Designing a nanobody against magnesium-dependent phosphatase P8B7.31

A tryptophan in the target's amino-terminal loop marks this site, together with a helix and nonpolar residues on two strands. The target is magnesium-dependent phosphatase P8B7.31 from Dikarya, possibly just one domain of it, and the binder is a nanobody. All structures and binding effects here are computed predictions, not laboratory measurements.

Target sequence: MEARWPRLVVFDLDYTLWPLWVDTHVDPPLKRTQHINQVVDRGGQPLSFYDPVPEILFQLRQNNVKIGAASRTQAPSVAKQALAGLMITPPASQEPPVSALSLFDYMEIYPGSKVAHFRRLAQLSEIPFHDMLFFDDEHRNGT

Starting nanobody: DVQLQASGGGSVQAGGSLRLSCVASQNISNAMLLGWYRQVPGSQRERVALILSRYALYAGSVEGRFTISRDNAKNSIYLQMNNLKPEDSAVYYCRAFFSGTYWGQGTQVTVSS

The predicted pose of the binder on its target:
């Protein structure tokens, strides 16, 4: 195992952080509920991070790792609504929840090639690609 | 519908070693998170060790004594536990995360003083 964390971890959003496509499965706007880690759309469809995601995000912050988003979604404003509306805490924490958006240092959310997203992330962060770690769901990227 | 089968638990005296194994029913090479957790009766399940890509994170109480690893060819996750202490006694659960969370059935570790 590596002794040192990467300087930046970048996540795709759909089917990486949550189990849907915001441009296909969501009828905006997204609004908070009384539940932690939940927003709902106009039709009552819930959106939540996958269970381990809040823990992962907080552990990256605790290790001084920058957090980025790279998404090709056709609905950038809905994706940002989701990140802003999802209130999360570390597991078993008694501290007040925070908006997940506040944990992200960089966000490249717009249609197009992921090459453009990563070039922009490297430019904005001044972190070279070899110091980045990227997570996505390869099923949508097969074309 | 990923199934995880944990094994390797048992009884050992303090200072001893055990190696836990967890075999997944499908490929684990693209898992976002792989890990080992433990639980004693009456307590919440706690993180012992995680793999995020090639990076390992350990609970402070086990750092330097436990090593998490994986073998993608065997779809397996391992926890090497050295210098075991009575407080390490628990049921150990493996975890894998892809597009959902999957847990193994648990394997008992008992460390006697």
């Amino acid at each position: 195992m590596e002794a040192r964390w990467p300087r930046l971890v970048v996540f795709d959003l759909d089917y990486t952080l949550w189990p849907l496509w915001v441009d296909t499965h969501v009828d905006p706007p997204l609004k908070r509920t009384q539940h932690i880690n939940q927003v709902v759309d106009r039709g009552g469809q819930p959106l939540s991070f996958y269970d381990p995601v809040p823990e992962i995000l907080f552990q990256l912050r605790q290790n001084n790792v920058k957090i980025g988003a790279a998404s090709r979604t056709q609905a950038p404003s809905v994706a940002k609504q989701a990140l802003a509306g999802l209130m999360i805490t570390p597991p078993a924490s008694q501290e007040p929840p925070v908006s997940a958006l506040s944990l992200f240092d960089y966000m490249e959310i717009y249609p197009g090639s992921k090459v453009a997203h990563f070039r922009r992330l490297a430019q904005l962060s001044e972190i070279p690609f070899h110091d980045m770690l990227f997570f996505d769901d390869e099923h949508r990227n097969g074309t | 519908d990923v199934q995880l089968q944990a094994s390797g638990g048992g009884s050992v005296q303090a200072g001893g070693s055990l190696r836990l194994s967890c075999v997944a029913s499908q490929n684990i090479s693209n898992a976002m998170l792989l890990g080992w957790y433990r639980q004693v009766p009456g307590s919440q399940r706690e993180r012992v060790a995680l793999i995020l890509s090639r990076y390992a994170l350990y609970a402070g109480s086990v750092e330097g004594r436990f090593t998490i690893s994986r073998d993608n060819a065997k779809n397996s996750i391992y926890l090497q536990m050295n210098n075991l202490k009575p407080e390490d006694s628990a049921v150990y659960y493996c975890r894998a995360f892809f597009s959902g969370t999957y847990w193994g059935q648990g394997t008992q570790v008992t460390v006697s003083s």

Numbering is sequential along each chain, with no antibody scheme. The starting nanobody touches the target mainly through its three variable loops, CDR1, CDR2 and CDR3. Each design is made from, and compared with, the best one so far, called the template. Mutations are always in the binder.

Problem 1. What happens when Phe97 in CDR3 is changed to Met? Solution. Predicted binding is reduced. Phe97 rests against the target's Tyr50 and Pro52, whereas the Met variant has no reliable docked position. A flat ring probably suits these cyclic side chains better than a flexible chain does. Phe97 stays.

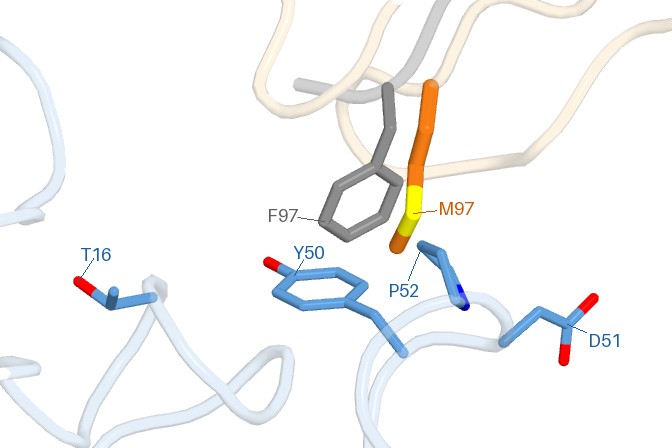
Phe97 to Met near the target's Tyr50 and Pro52, with the old side chain gray, the new one orange and target residues blue. In every panel, a dashed line is a polar contact in that particular model; some don't hold up in repeat predictions, and the text doesn't count them.

Problem 2. How does Tyr55 to Lys, in CDR2, affect the design? Solution. Predicted affinity rises. Tyr55 lies against the target's Glu2, Arg4, Trp5, Pro6 and Leu133. Lys keeps the Trp5 contact and hydrogen-bonds to the backbone of Ala3. The binder's Ser53 also moves from Leu133 to Trp5 and Pro6, and its Phe97 gains Ile56, although its Leu52 loses Phe135. The new bond and this repacking may together explain the gain. Lys55 enters the template.

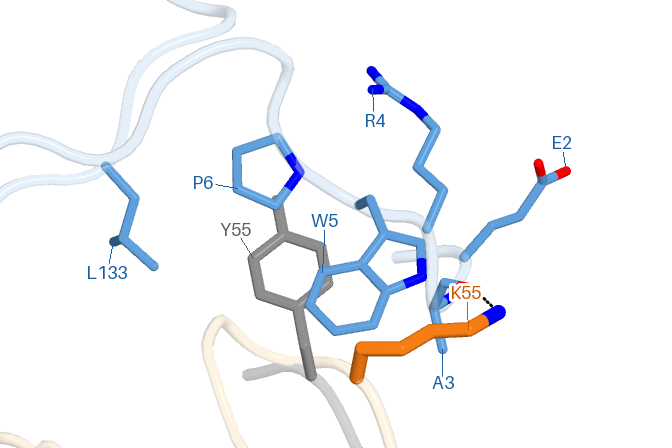
Tyr55 to Lys beside target residues Glu2 to Pro6 and Leu133.

Problem 3. What follows from combining Leu52 to Phe and Lys55 to Arg in CDR2 with Ser99 to Ala in CDR3? Solution. Predicted affinity falls sharply. In the template, Leu52 touches the target's Ile56 and Gln59, Lys55 holds Ala3 and Trp5, and the backbone of Ser99 hydrogen-bonds to Tyr50. The variant cannot be placed with confidence. Larger CDR2 side chains might disturb the fit, but no single mutation can be blamed, and none is kept.

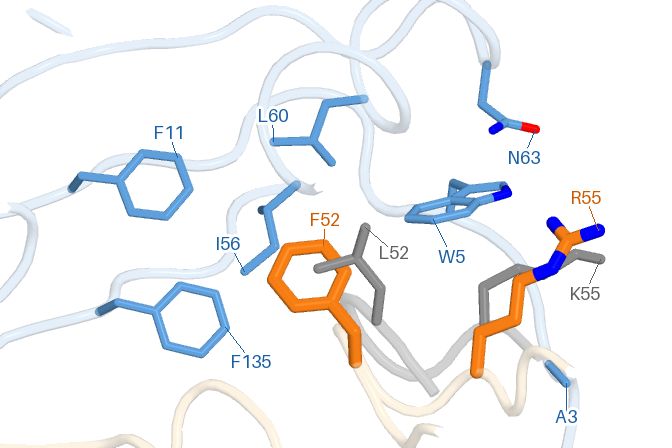
Leu52 to Phe and Lys55 to Arg near the target's Ala3, Trp5 and Ile56.

Problem 4. What is the effect of Phe97 to Asn? Solution. Predicted binding is greatly reduced. Phe97 now covers the target's Tyr50, Pro52, Val53 and Ile56, and with Asn the docking becomes uncertain. A short polar amide is a poor cover for this largely nonpolar patch, on which the present template seems to depend. Phe97 remains.

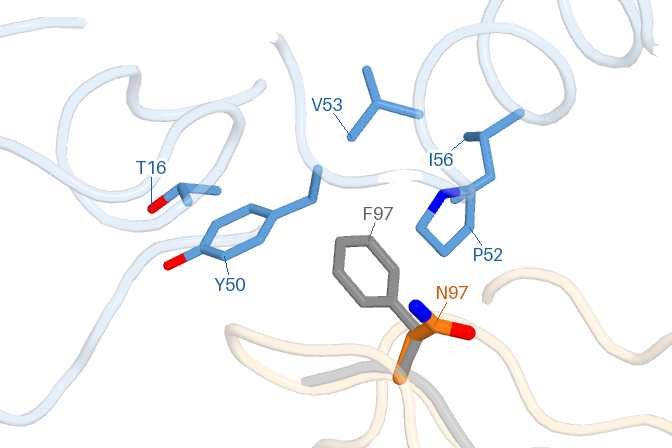
Phe97 to Asn, overlaid on the template's pose, near the target's Tyr50, Pro52, Val53 and Ile56.

Problem 5. How does the design fare with Phe98 to Trp and Ser99 to Arg, both in CDR3? Solution. Predicted binding is improved. Ser99 offers a backbone hydrogen bond to the target's Tyr50. Arg reaches instead to Asp137, forming a salt bridge, and to His139, forming a hydrogen bond, while the binder's Met32 loses Thr16. Neither Phe nor Trp at 98 touches the target consistently. The contacts point toward the long, charged Arg, but the mutations are not tested separately. Both are carried forward.

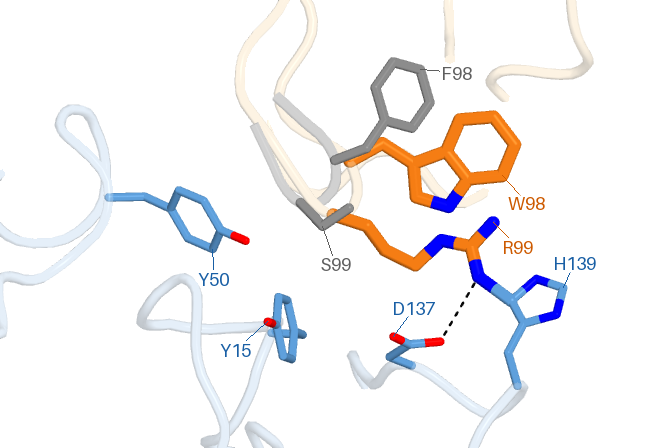
Ser99 to Arg and Phe98 to Trp with the target's Tyr50, Asp137 and His139.

Problem 6. What comes of Leu52 to Tyr, Lys55 to Tyr and Leu57 to Pro, all in CDR2? Solution. Predicted affinity rises substantially, and the binder shifts on the target. Leu52 touches the target's Trp5, Ile56 and Gln59; Tyr packs against Trp5, Leu60 and Phe135 and hydrogen-bonds to Gln59. Lys55 gives up its Ala3 hydrogen bond and a salt bridge with Glu2, while the restored Tyr spreads from Glu2 to Pro6 and Leu133. Pro57 keeps the Trp5 contact of Leu and trades Gln59 for Arg4. Elsewhere, the binder's Arg54 pairs backbones with Glu2, and its framework Arg47 loses a salt bridge with Glu55. The rings plausibly fit around Trp5 as a set, so the preference at 55 may depend on its neighbours. All three mutations join the template.

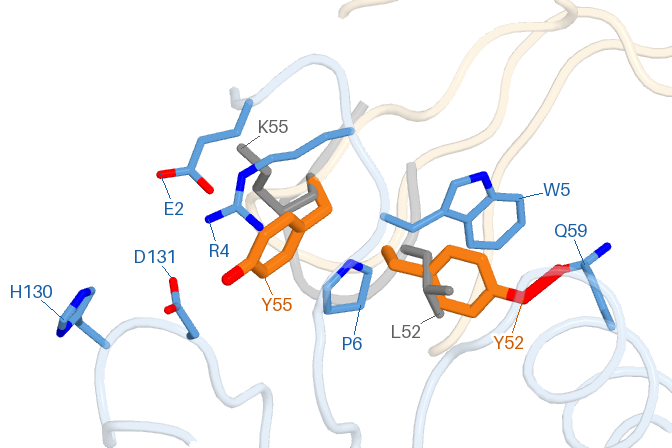
Lys55 to Tyr and Leu52 to Tyr, with the old binder overlaid on the new pose, near the target's Glu2, Arg4, Trp5 and Gln59.

Problem 7. What results from Leu50 to Arg and Ile51 to Arg in CDR2? Solution. There is a steep fall in predicted affinity. Leu50 leans on the target's Trp5 and Ile51 on its Met1, and no dependable complex emerges once both are replaced. Long, charged side chains probably suit these nonpolar partners poorly, though either mutation could be responsible. Both are dropped.

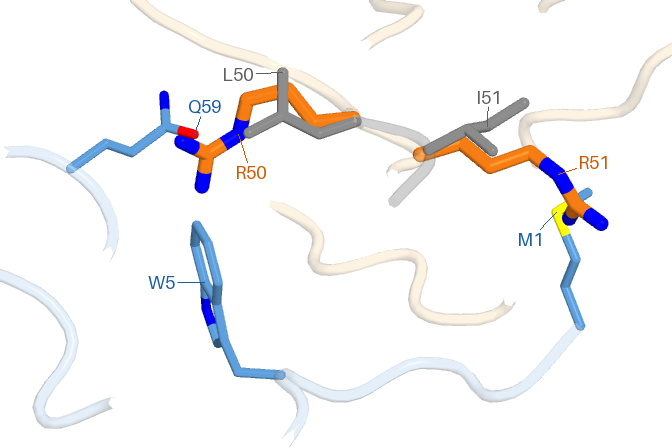
Leu50 to Arg and Ile51 to Arg, overlaid on the template's pose, near the target's Met1 and Trp5.

Problem 8. What does Leu33 to Gln do in CDR1? Solution. It improves predicted binding. Leu33 only grazes Ile56 and Gln59 on the target's helix, whereas Gln hydrogen-bonds to Gln59. Amides can both donate and accept hydrogen bonds, so the mutation appears to replace marginal packing with a specific polar contact. The template takes Gln33.

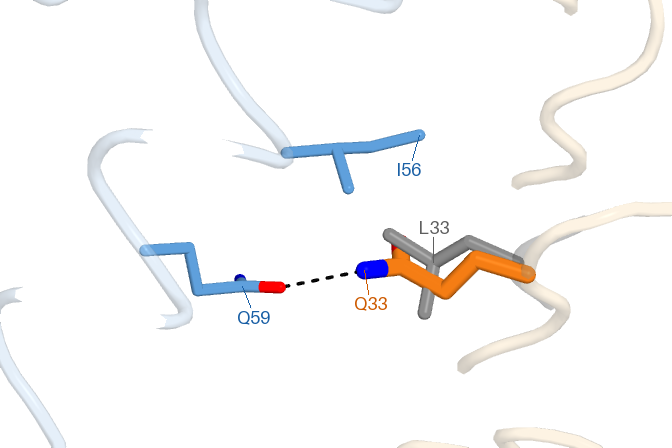
Leu33 to Gln beside the target's Ile56 and Gln59.

Problem 9. How does Gln33 to Trp in CDR1, paired with Tyr58 to Leu in CDR2, turn out? Solution. Predicted binding is strongly reduced. The template's Gln33 bonds to the target's Gln59 and its Tyr58 rests on Ala3, but the variant finds no convincing position. Trp may be too bulky beside the helix, or Leu may poorly replace the ring; the pair cannot separate these explanations. Neither mutation is retained.

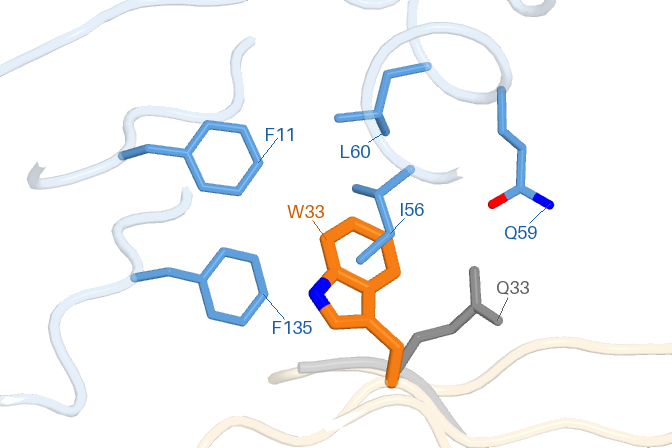
Gln33 to Trp, overlaid on the template's pose, near the target's Ile56, Gln59 and Leu60.

Problem 10. What happens with Tyr58 to Lys alone? Solution. Predicted affinity drops markedly, and the binder's placement becomes unreliable. Tyr58 touches only the target's Ala3, a modest contact that does not explain so large a loss. The ring may also support the shape of CDR2 in a way that Lys cannot. Tyr58 stays.

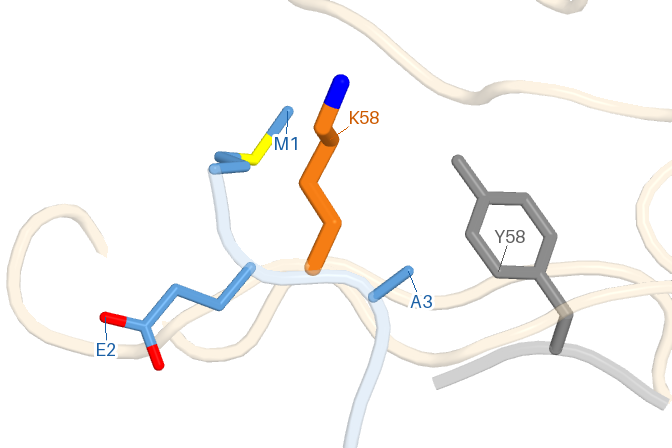
Tyr58 to Lys, overlaid on the template's pose, near the target's Met1, Glu2 and Ala3.

Problem 11. What is the outcome of Tyr55 to Leu? Solution. A large reduction in binding is predicted. Tyr55 spans the target's Glu2, Arg4, Trp5, Pro6 and Leu133, and the Leu variant has no trustworthy pose. Tyr and the earlier Lys both combine reach with a polar tip, which may be what this partly charged loop needs. Leu offers neither, and Tyr55 is kept.

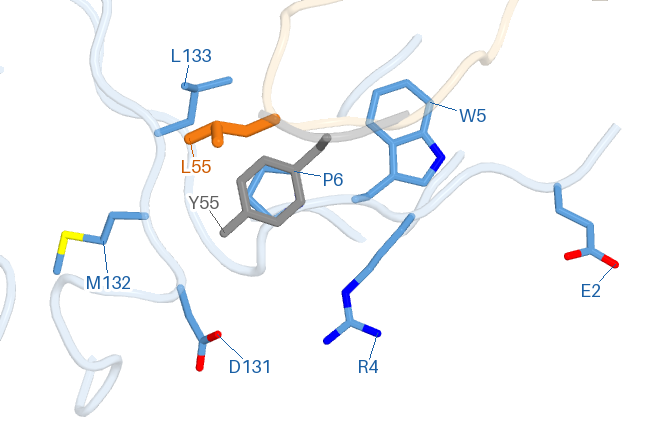
Tyr55 to Leu among the target's Glu2, Arg4, Trp5, Pro6 and Leu133.

Problem 12. How does the design respond to Asn30 to His in CDR1? Solution. Predicted binding is essentially unchanged. Asn30 has no consistent partner, and His merely brushes the target's His139. The position seems too peripheral for this swap to matter, so the template keeps Asn30.

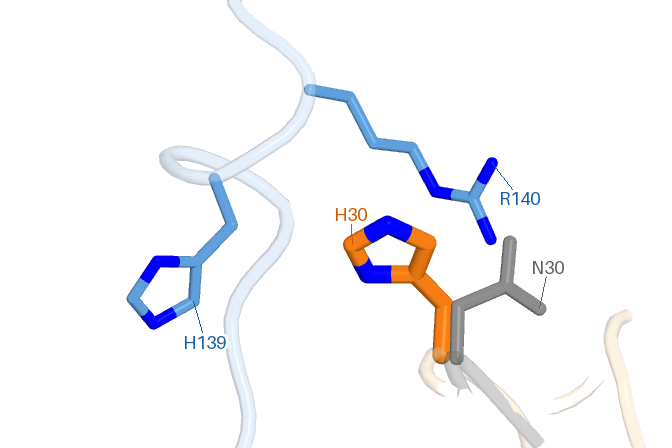
Asn30 to His near the target's His139 and Arg140.

Problem 13. What do Phe97 to Tyr and Trp98 to Leu do together in CDR3? Solution. Predicted affinity holds about level. Tyr97 preserves the packing of Phe against the target's Pro52, Glu55 and Ile56, and adds a hydrogen bond to Glu55. Trp and Leu at 98 both just skim Pro52. The extra bond brings no net gain in this pair, perhaps because water competes for it. The template stands.

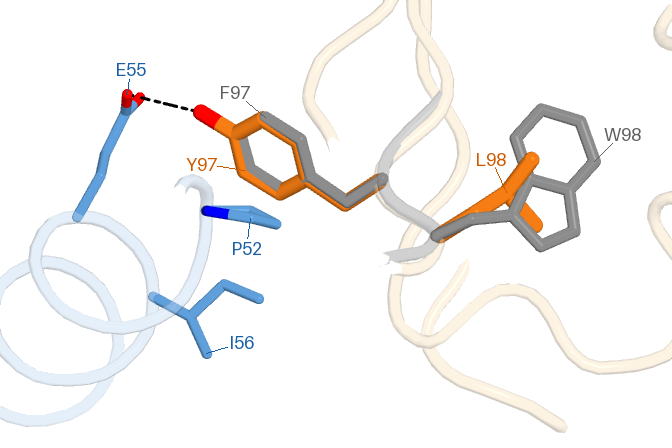
Phe97 to Tyr and Trp98 to Leu by the target's Pro52, Glu55 and Ile56.

Problem 14. What follows from Tyr52 to Leu in CDR2 with Phe97 to Asn in CDR3? Solution. Predicted binding is roughly unchanged. Leu52 keeps the target's Trp5 but loses Leu60, Phe135 and the Gln59 hydrogen bond. Asn97 keeps Pro52 but loses Glu55 and Ile56. These thinner contacts do not explain the result, particularly as Asn97 is so costly in design 4. The remodelled interface may depend less on that ring. Neither mutation is adopted.

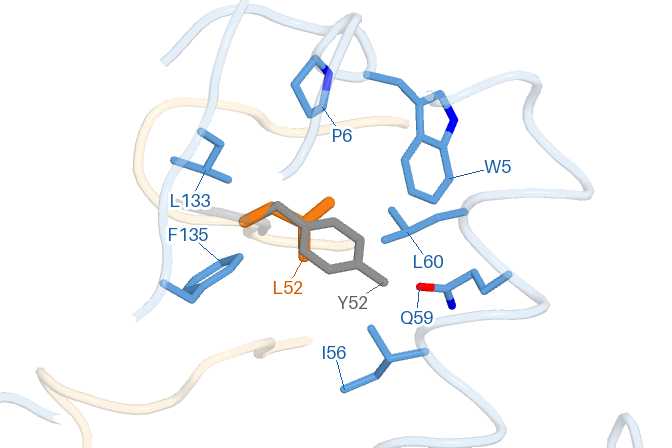
Tyr52 to Leu near the target's Trp5, Gln59, Leu60 and Phe135.

Problem 15. What does Tyr52 to Gln do by itself? Solution. Predicted affinity falls. The packing and hydrogen bond of Tyr give way to faint contacts with the target's Trp5, Pro6, Gln59, Leu60 and Leu133. Since Leu is tolerated in design 14, nonpolar contact with Trp5 probably matters more here than the ability to hydrogen-bond. Tyr52 remains.

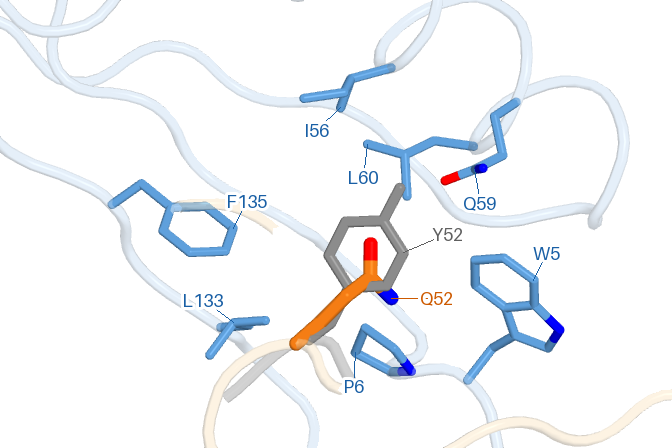
Tyr52 to Gln amid the target's Trp5, Pro6, Gln59, Leu60 and Leu133.

Problem 16. What is the effect of Asn30 to Arg in CDR1 with Arg99 to Gly and Gly100 to Ile in CDR3? Solution. Predicted binding is reduced. In this template, Arg99 hydrogen-bonds to the target's Tyr15 backbone and to Tyr50, against which it also packs. Gly99 only grazes Tyr50 and Pro52. Arg30 gains slight contact with Glu138 and Arg140, and Ile100, like Gly, hardly reaches Pro52. The binder's Leu50, Tyr52 and Phe97 also lose some packing. Removing Arg99 is a plausible cause, though it is not isolated. The mutations are discarded.

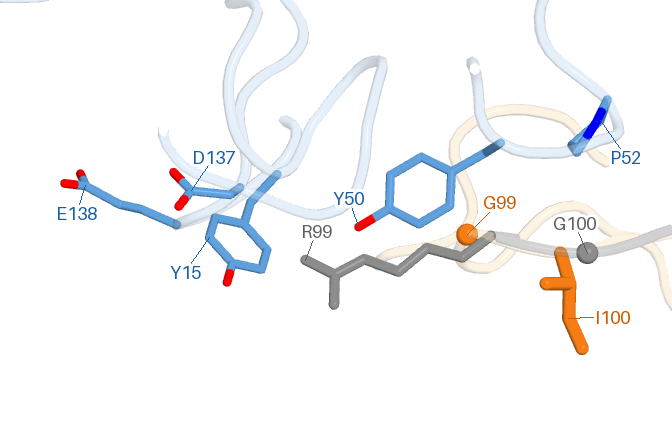
Arg99 to Gly and Gly100 to Ile near the target's Tyr15, Tyr50 and Pro52.

The best overall is design 8, with a confidently modelled interface and predicted binding far better than at the start. It carries Leu33 to Gln, Leu52 to Tyr, Leu57 to Pro, Phe98 to Trp and Ser99 to Arg, with position 55 back at its original Tyr.

Final nanobody: DVQLQASGGGSVQAGGSLRLSCVASQNISNAMQLGWYRQVPGSQRERVALIYSRYAPYAGSVEGRFTISRDNAKNSIYLQMNNLKPEDSAVYYCRAFWRGTYWGQGTQVTVSS

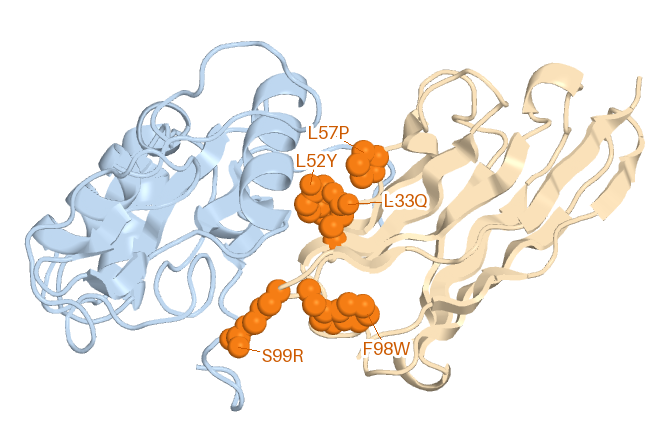
The final complex, with the target pale blue, the binder pale orange and side chains that differ from the start as orange spheres.

The predictions favor a binder that surrounds the target's Trp5 and grips the loop that carries it. In CDR2, that means nonpolar Leu50 and Ile51, Tyr at 52, 55 and 58, Pro57, and backbone pairing with the target's Glu2. Position 52 appears to need nonpolar bulk, and position 55 a long side chain with a polar tip.

Along the target's helix, the models favor the binder's Gln33 bonding to Gln59 and an aromatic ring at 97 against Pro52 and Ile56, although the need for that ring varies with context. The binder's Met32 packs against Phe11, Ile56 and Phe135, its Arg95 pairs with Glu55, and its Arg99 reaches Tyr15 and Tyr50. Binder positions 30 and 98 contribute little direct contact.

The predictions argue against Arg at 50 and 51 together, Gln at 52, Leu at 55, Lys at 58, and the pairing of Trp33 with Leu58.